# Tuning a helical minibinder against cingulin

The target, cingulin from Streptococcus (possibly a single domain of it): MIKDKNQEERERLHKQIIQLENQEEDLLVLKRRYEEKVMDFRTDIWTMNAQIENLIDPVSETSSTNRKIWEENQALQQTIDSYVEQELDNVSKQTRKVQQKLDENREKLTKERNSLPWE

The starting binder, 73 residues long: PREYYRRAIRFLSLMKRYVRASDPDSPEGREFLRKADERIEYLRRNEPTGDDDEAVIAVLAAMRLVRDYLRRR

Predicted structure:
């Protein structure tokens, strides 16, 4: 039972490469979960704003009251949309930075493994 | 008018849940959670006695608190 010294090192490098690939998969899962949370938040706020607008009784409410609620709903919707856009962009940028580092490390380990003799 | 108070409380509670999950430890997140709790307590104490004008002001104040947090974050 004789093992090639380079075979043990290739196996170790292979395991490290697999770990980096698993880390990227985990990163993408976390990204998707966060994006879904941000989009669900926007939807929940839009739903609540619609429910608040439905409280306006045209018969019993003054035009001043309706205008204040409508104006604040519009301002809030614009703020939410801008916030969501910024968060999705920030997550995308941060994910790309981490992906680049994982790809660089994986390429380095792949080159090390491929440079080992096949004896 | 009572329904306005209830919707404002639900709105703030939704936002608290979001902040707890996403930004609980920042100064802005902690301040929002504190202010939201104070606002919810006020709304609960005043729901039975509020008039229509006070209900509108309460809803507007809740919306502005959330908007201010999102702009500062």

The site was mostly helical, with a hydrophobic stretch that included the target's Phe41, Ile45, Met48, Leu55, Ile69 and Leu76, bordered by Tyr83 and the acidic Asp44, Glu72 and Glu87. The binder met it with its first and third helices.

All structures and effects here came from comparing computed predictions of the interface, with nothing measured. Each variant was built on the working design, the best one up to that point, and judged against it.

## 1. Arg10Trp

Arg10Trp was predicted to be deleterious. The arginine, on the binder's first helix, had rested against the target's Met48. A rigid indole may have fitted less easily than that flexible chain, but the variant could not be placed reliably enough to tell.

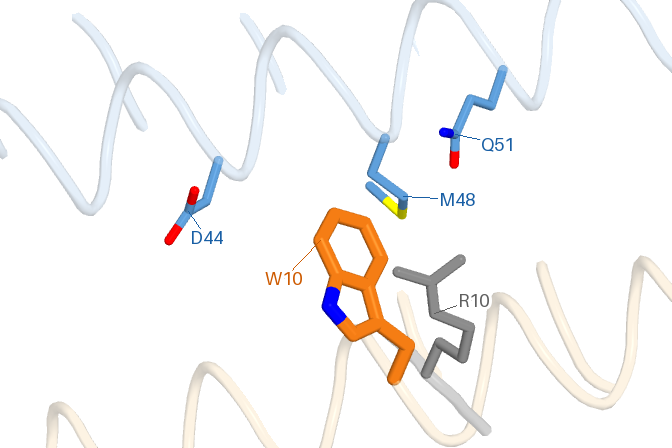
Arg10Trp near the target's Asp44, Met48 and Gln51, with the old side chain gray, the new one orange and target residues blue. Each close-up shows one of several predicted models, with close polar atoms joined by dashes; the text goes by what most predictions agree on, which may be fewer bonds.

## 2. Tyr4Leu/Tyr18Phe/Arg64Asn

With Tyr4Leu/Tyr18Phe/Arg64Asn, the binder was predicted to bind far more weakly. The original residues had made polar links to the target: Tyr4 to the Leu55 backbone, Tyr18 to Tyr83, and Arg64 to Glu72. The replacements could not reproduce that chemistry, though no dependable model showed which loss mattered.

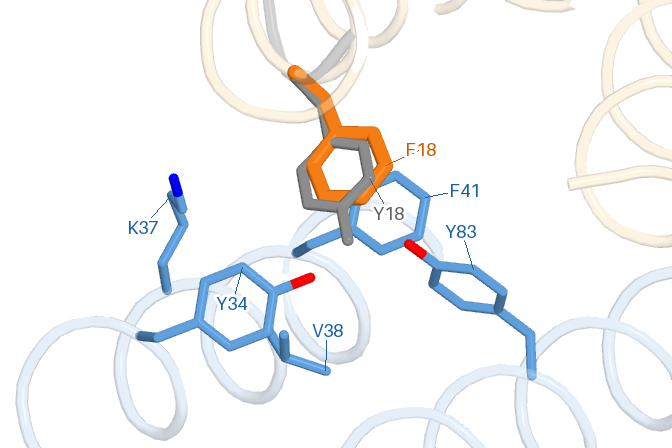
Tyr18Phe, overlaid on the earlier pose, near the target's Phe41 and Tyr83.

## 3. Tyr4Asp/Leu14Lys/Val56Ile

Tyr4Asp/Leu14Lys/Val56Ile was expected to be a weaker binder, and its placement was uncertain. It put charges where Tyr4 had covered the target's Leu55 and Leu14 its Asp44 and Ile45, perhaps an awkward match for those nonpolar side chains. It also enlarged the valine facing the target's Thr65 and Ile69.

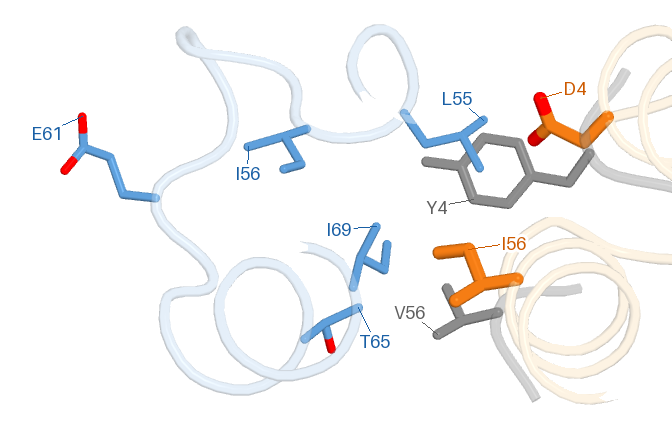
Tyr4Asp and Val56Ile near the target's Leu55, Thr65 and Ile69.

## 4. Tyr4Leu

Tyr4Leu alone was predicted to be strongly deleterious, enough to account for variant 2. No reliable complex emerged, but leucine has neither the ring nor the hydroxyl of tyrosine. Both lying against the target's Leu55 and hydrogen bonding to its backbone may have been important.

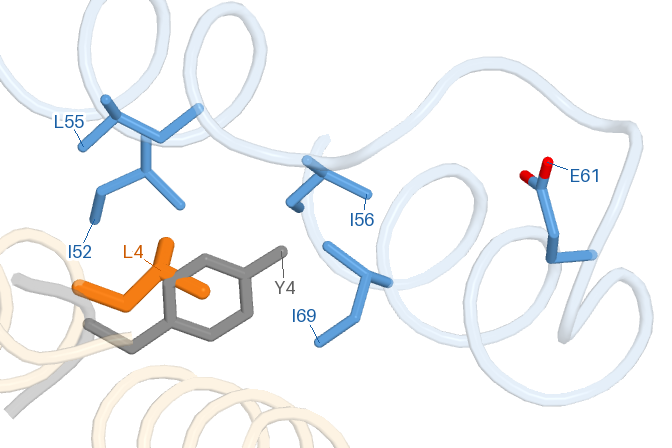
Tyr4Leu near the target's Ile52, Leu55 and Ile56.

## 5. Phe11Tyr/Arg67Ala/Leu70Phe

The Phe11Tyr/Arg67Ala/Leu70Phe variant was predicted to bind more weakly. It added a hydroxyl to the ring facing the target's Ile45 and Leu76, removed a salt-bridge partner of its Glu72, and added bulk beside its Thr79, Ile80 and Tyr83. Any of these could have hurt, and the binding mode was unresolved.

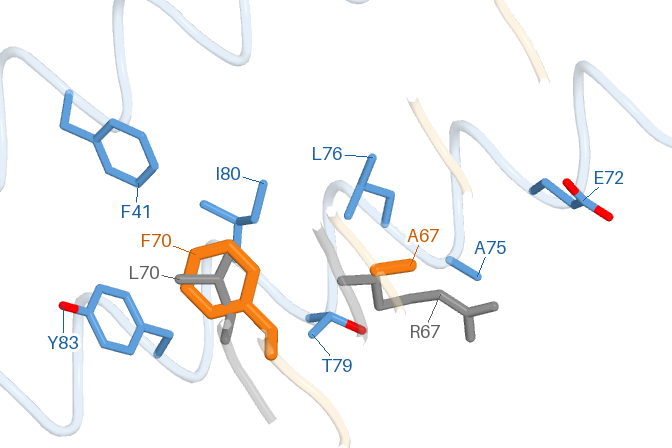
Leu70Phe and Arg67Ala near the target's Glu72, Leu76, Ile80 and Tyr83.

## 6. Arg73Asn

Arg73Asn was expected to give a weaker binder. The binder's last residue had lain against the target's Tyr83, hydrogen bonded to it and paired with Glu87. Short, neutral asparagine presumably lacked the reach and charge for this, although its position could not be modelled with confidence.

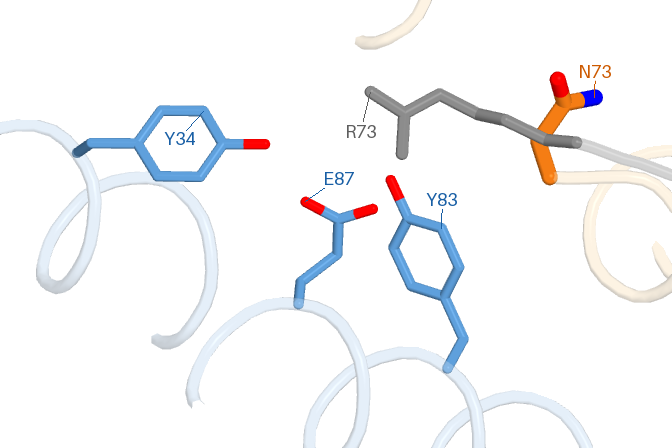
Arg73Asn near the target's Tyr83 and Glu87.

## 7. Met63Phe/Arg64Leu/Arg67Thr

Met63Phe/Arg64Leu/Arg67Thr was predicted to be highly deleterious, with no convincing arrangement on the target. Both arginines had formed salt bridges with the target's Glu72, which may now have been left uncompensated. A stiff ring also replaced the pliable methionine beside its Asn73 and Leu76.

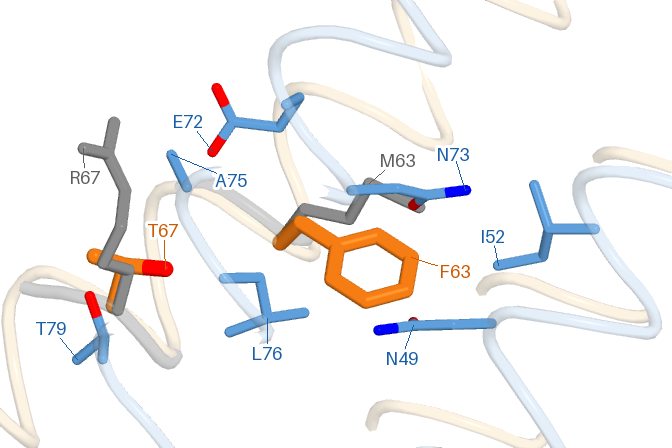
Met63Phe and Arg67Thr, overlaid on the earlier pose, near the target's Glu72, Asn73 and Leu76.

## 8. Arg7Ala/Val66Ile/Leu70Arg

Arg7Ala/Val66Ile/Leu70Arg was expected to be a much weaker binder. Alanine removed the side chain that had reached the target's Gln51 and Leu55, and arginine brought charge to the leucine's spot against its Ile80. The binder's Val66 had only grazed the target. An uncertain model left the cause open.

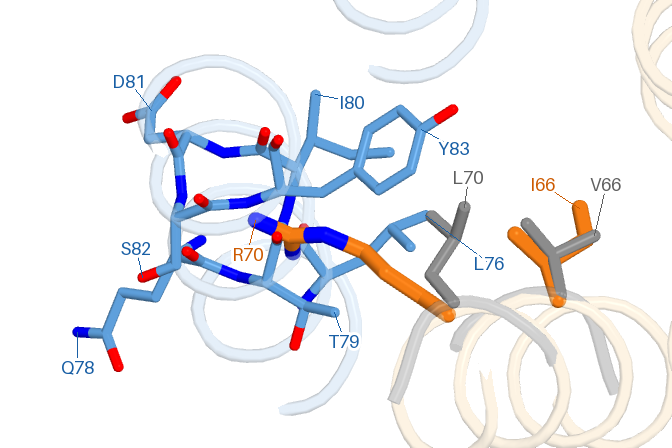
Leu70Arg and Val66Ile, overlaid on the earlier pose, near the target's Leu76, Thr79, Ile80 and Tyr83.

## 9. Val56Lys

Val56Lys was predicted to be beneficial, and it became the working design. Like valine, lysine leaned on the target's Thr65 and Ile69, but it also hydrogen bonded to Asn66. A long carbon chain with a polar tip probably suited this mixed surface. Elsewhere, the binder's Phe11 gained the target's Met48, while Leu14 traded the target's Ile45 for Phe41.

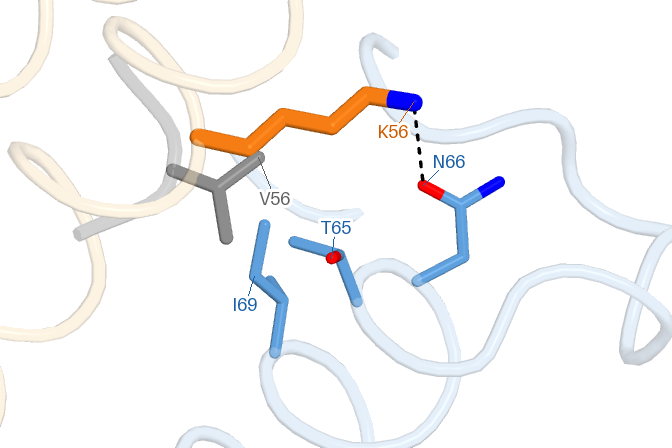
Val56Lys with the target's Thr65, Asn66 and Ile69.

## 10. Tyr18Val

After Tyr18Val, the binder was predicted to bind much more weakly and had no well-defined placement. Tyrosine had nestled against the target's Phe41 and Tyr83, hydrogen bonding to the latter. Valine was probably too short for this aromatic patch, and it had no polar group to offer.

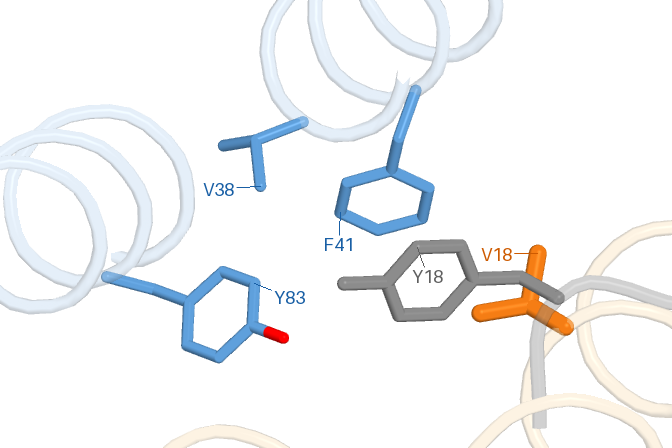
Tyr18Val near the target's Val38, Phe41 and Tyr83.

## 11. Glu47Leu

Glu47Leu was predicted to be neutral and was not kept. Neither side chain at this position on the binder's second helix made lasting contact with the target, which likely explains why losing the charge mattered so little.

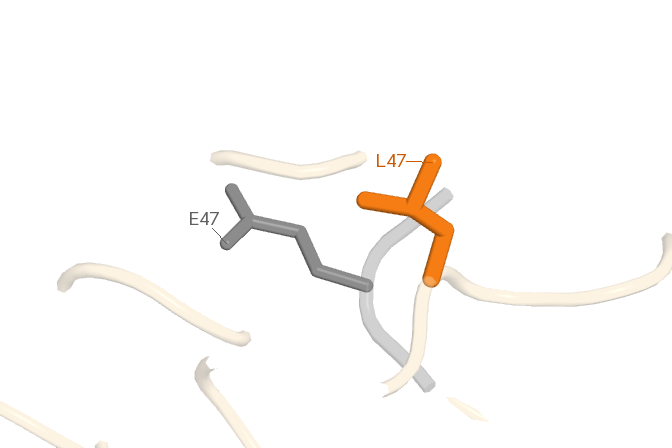
Glu47Leu, with no target residue close enough to be drawn.

## 12. Arg7Phe

With Arg7Phe, the binder was predicted to bind more tightly, and the substitution joined Lys56 in the working design. Arginine had hydrogen bonded to the target's Gln51 and touched Leu55, whereas phenylalanine settled against Met48, Gln51 and Ile52. Covering that hydrophobic surface apparently outweighed the lost hydrogen bond.

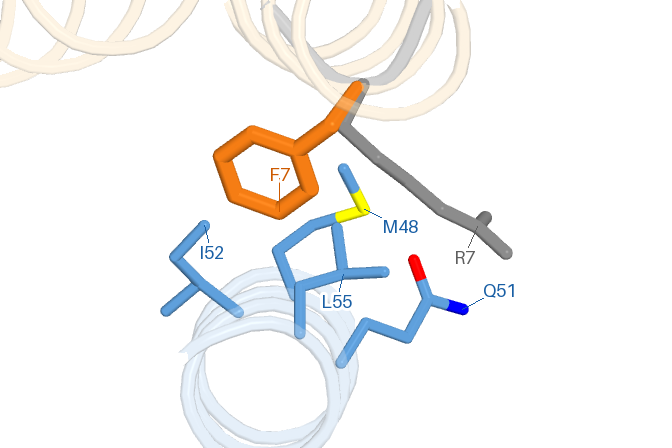
Arg7Phe with the target's Met48, Gln51, Ile52 and Leu55.

## 13. Tyr18His/Glu38Ala/Ile57Gln

Tyr18His/Glu38Ala/Ile57Gln left predicted binding about the same and was set aside. Histidine lost touch with the target's Lys37 but kept the packing against Phe41 and Tyr83 and the hydrogen bond, suggesting that a smaller polar ring could serve. The binder's Gln57 added a hydrogen bond to the target's Thr65, while position 38 stayed clear of the interface.

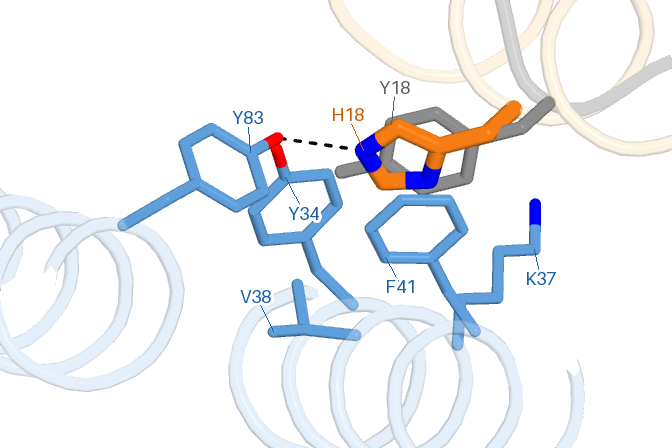
Tyr18His near the target's Lys37, Phe41 and Tyr83.

## 14. Tyr18Asn/Val59Thr/Leu60Lys

Tyr18Asn/Val59Thr/Leu60Lys was expected to be a far weaker binder, and it sat differently on the target. Position 18 left the target's Phe41 and Tyr83 for Ile69 and Glu72. Positions 59 and 60, previously against the target's Ile52 and Ile69 respectively, both moved to Met48. Making all three more polar may have undermined the original arrangement.

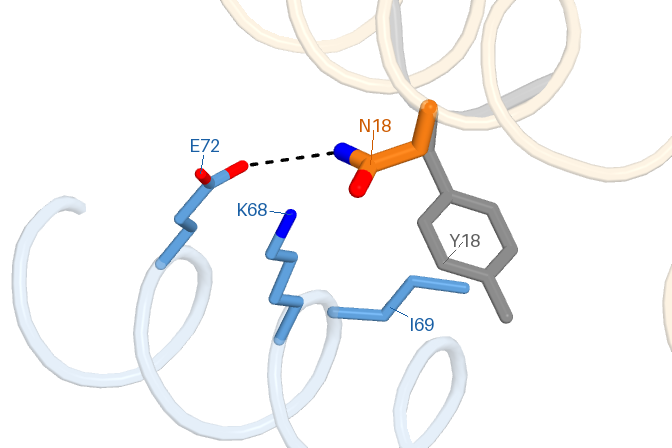
Tyr18Asn, with the old binder overlaid on the new pose, near the target's Lys68, Ile69 and Glu72.

## 15. Leu60Asp

Leu60Asp was predicted to be severely deleterious. Leucine had lain across the target's Lys68, Ile69 and Glu72. Aspartate formed a salt bridge with Lys68, but gave up Ile69 and put its negative charge beside Glu72. Repulsion and lost hydrophobic cover probably cost more than the new ion pair returned.

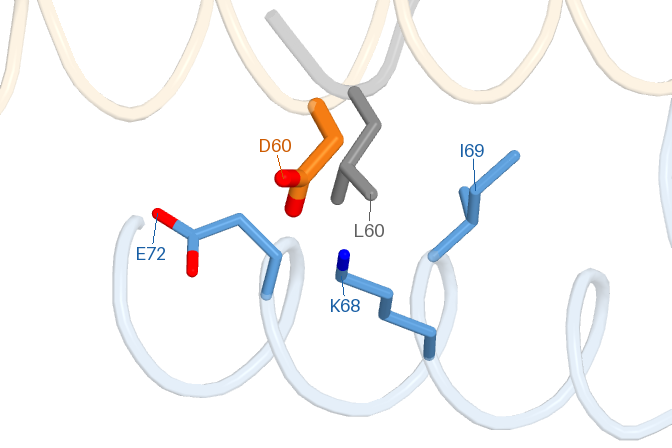
Leu60Asp with the target's Lys68, Ile69 and Glu72.

## 16. Leu14Ile/Tyr18His/Asp51Ser

Leu14Ile/Tyr18His/Asp51Ser was expected to be a stronger binder, and all three substitutions entered the working design. Isoleucine touched the same target residues as leucine (Phe41, Asp44, Ile45 and Met48), histidine kept the hydrogen bond to the target's Tyr83, and position 51 remained off the interface. The binder's Ser22 newly met the target's Tyr34, but other contacts vanished, so the gain had no clear source.

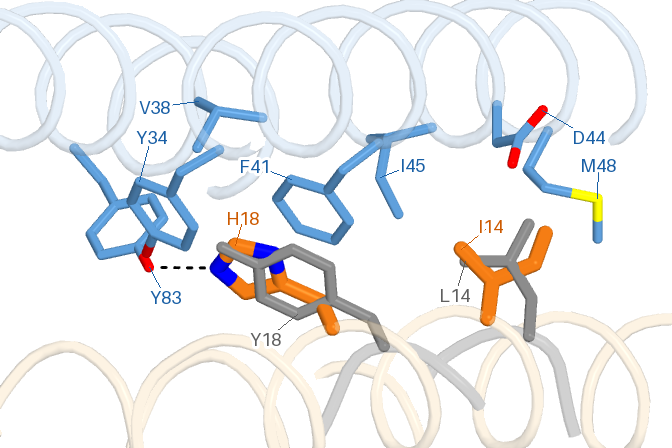
Tyr18His and Leu14Ile near the target's Phe41, Ile45, Met48 and Tyr83.

## 17. Ile14Leu/His18Arg/Met63Ala

Ile14Leu/His18Arg/Met63Ala was predicted to bind far more weakly. Methionine had spanned the target's Ile52, Ile69, Glu72, Asn73 and Leu76, whereas alanine reached only Glu72. Leucine lost the target's Phe41 and Ile45, though arginine kept histidine's partners and added Tyr34. Thinner hydrophobic packing was a plausible cause, but no substitution was isolated.

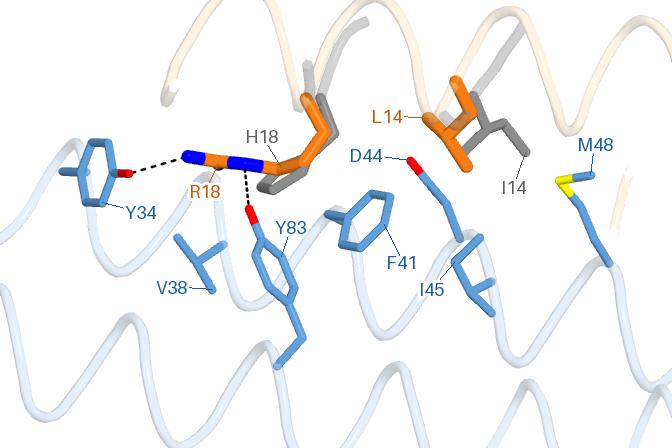
His18Arg and Ile14Leu near the target's Tyr34, Phe41, Ile45 and Tyr83.

## 18. Phe7Val/Ala21Leu/Ile57Gly

The predicted effect of Phe7Val/Ala21Leu/Ile57Gly was neutral, so the working design stood. Valine still covered the target's Met48 and Ile52, exchanging Gln51 for Leu55. Leucine reached the target's Tyr34 and Lys37 more fully than alanine, and glycine gave up a glancing contact with its Thr65. Gains and losses may have cancelled.

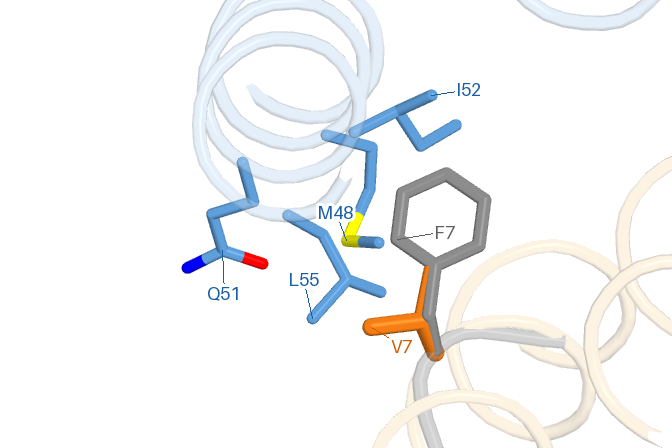
Phe7Val with the target's Met48, Gln51, Ile52 and Leu55.

## 19. Phe11Leu/His18Ser/Ser22His

Phe11Leu/His18Ser/Ser22His was expected to be a much weaker binder. Leucine kept the target's Met48 but lost Ile45 and Leu76. Serine still hydrogen bonded to the target's Tyr83 without packing against it, and the binder's His22 only brushed Tyr34 and its neighbors. Removing the rings at positions 11 and 18 may have left the interface underfilled.

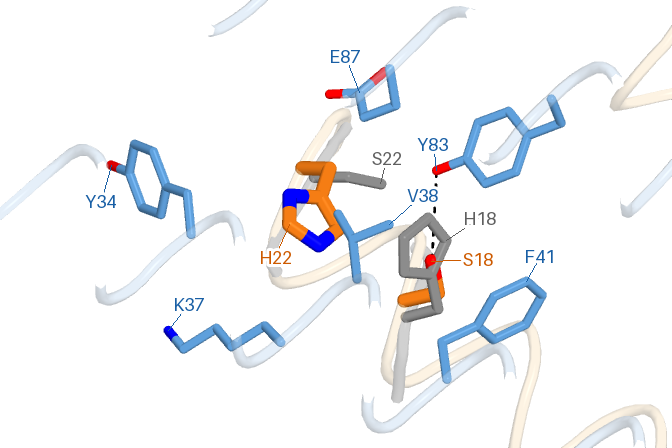
His18Ser and Ser22His near the target's Tyr34, Phe41 and Tyr83.

## The final design

Variant 16 was the best overall, carrying Arg7Phe/Leu14Ile/Tyr18His/Asp51Ser/Val56Lys. It was predicted to bind far more tightly than the start, through a confidently modelled interface.

Its sequence: PREYYRFAIRFLSIMKRHVRASDPDSPEGREFLRKADERIEYLRRNEPTGSDDEAKIAVLAAMRLVRDYLRRR

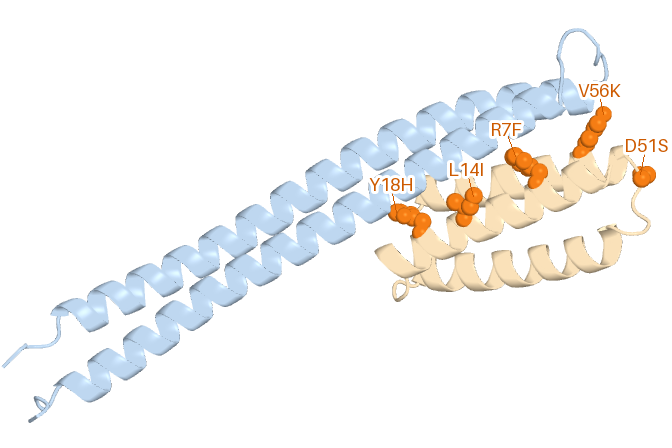
The final complex, with the target pale blue, the binder pale orange and the side chains changed from the start as orange spheres.

## What this target wants

Along the binder's first helix, the predictions favored tyrosine at position 4 against the target's Leu55, and a hydrophobic side chain at 7 over its Met48 and Ile52. The binder's Phe11 and Ile14 covered the target's Ile45 and Met48. Position 18 did best with a hydrogen-bonding ring, tyrosine or histidine, against the target's Phe41 and Tyr83.

On the third helix, they favored lysine at 56, which in the final model reached the target's Asn66 and Glu61, and leucine at 60 over its Ile69. The binder's Arg73 was worth keeping beside the target's Glu87. Met63, Leu70 and the arginines at 64 and 67, which paired with the target's Glu72, also carried the binder's interface, though they were only changed in combinations.

The clearest things to avoid, by these predictions, were leucine at binder position 4, tryptophan at 10, valine at 18, aspartate at 60 and asparagine at 73.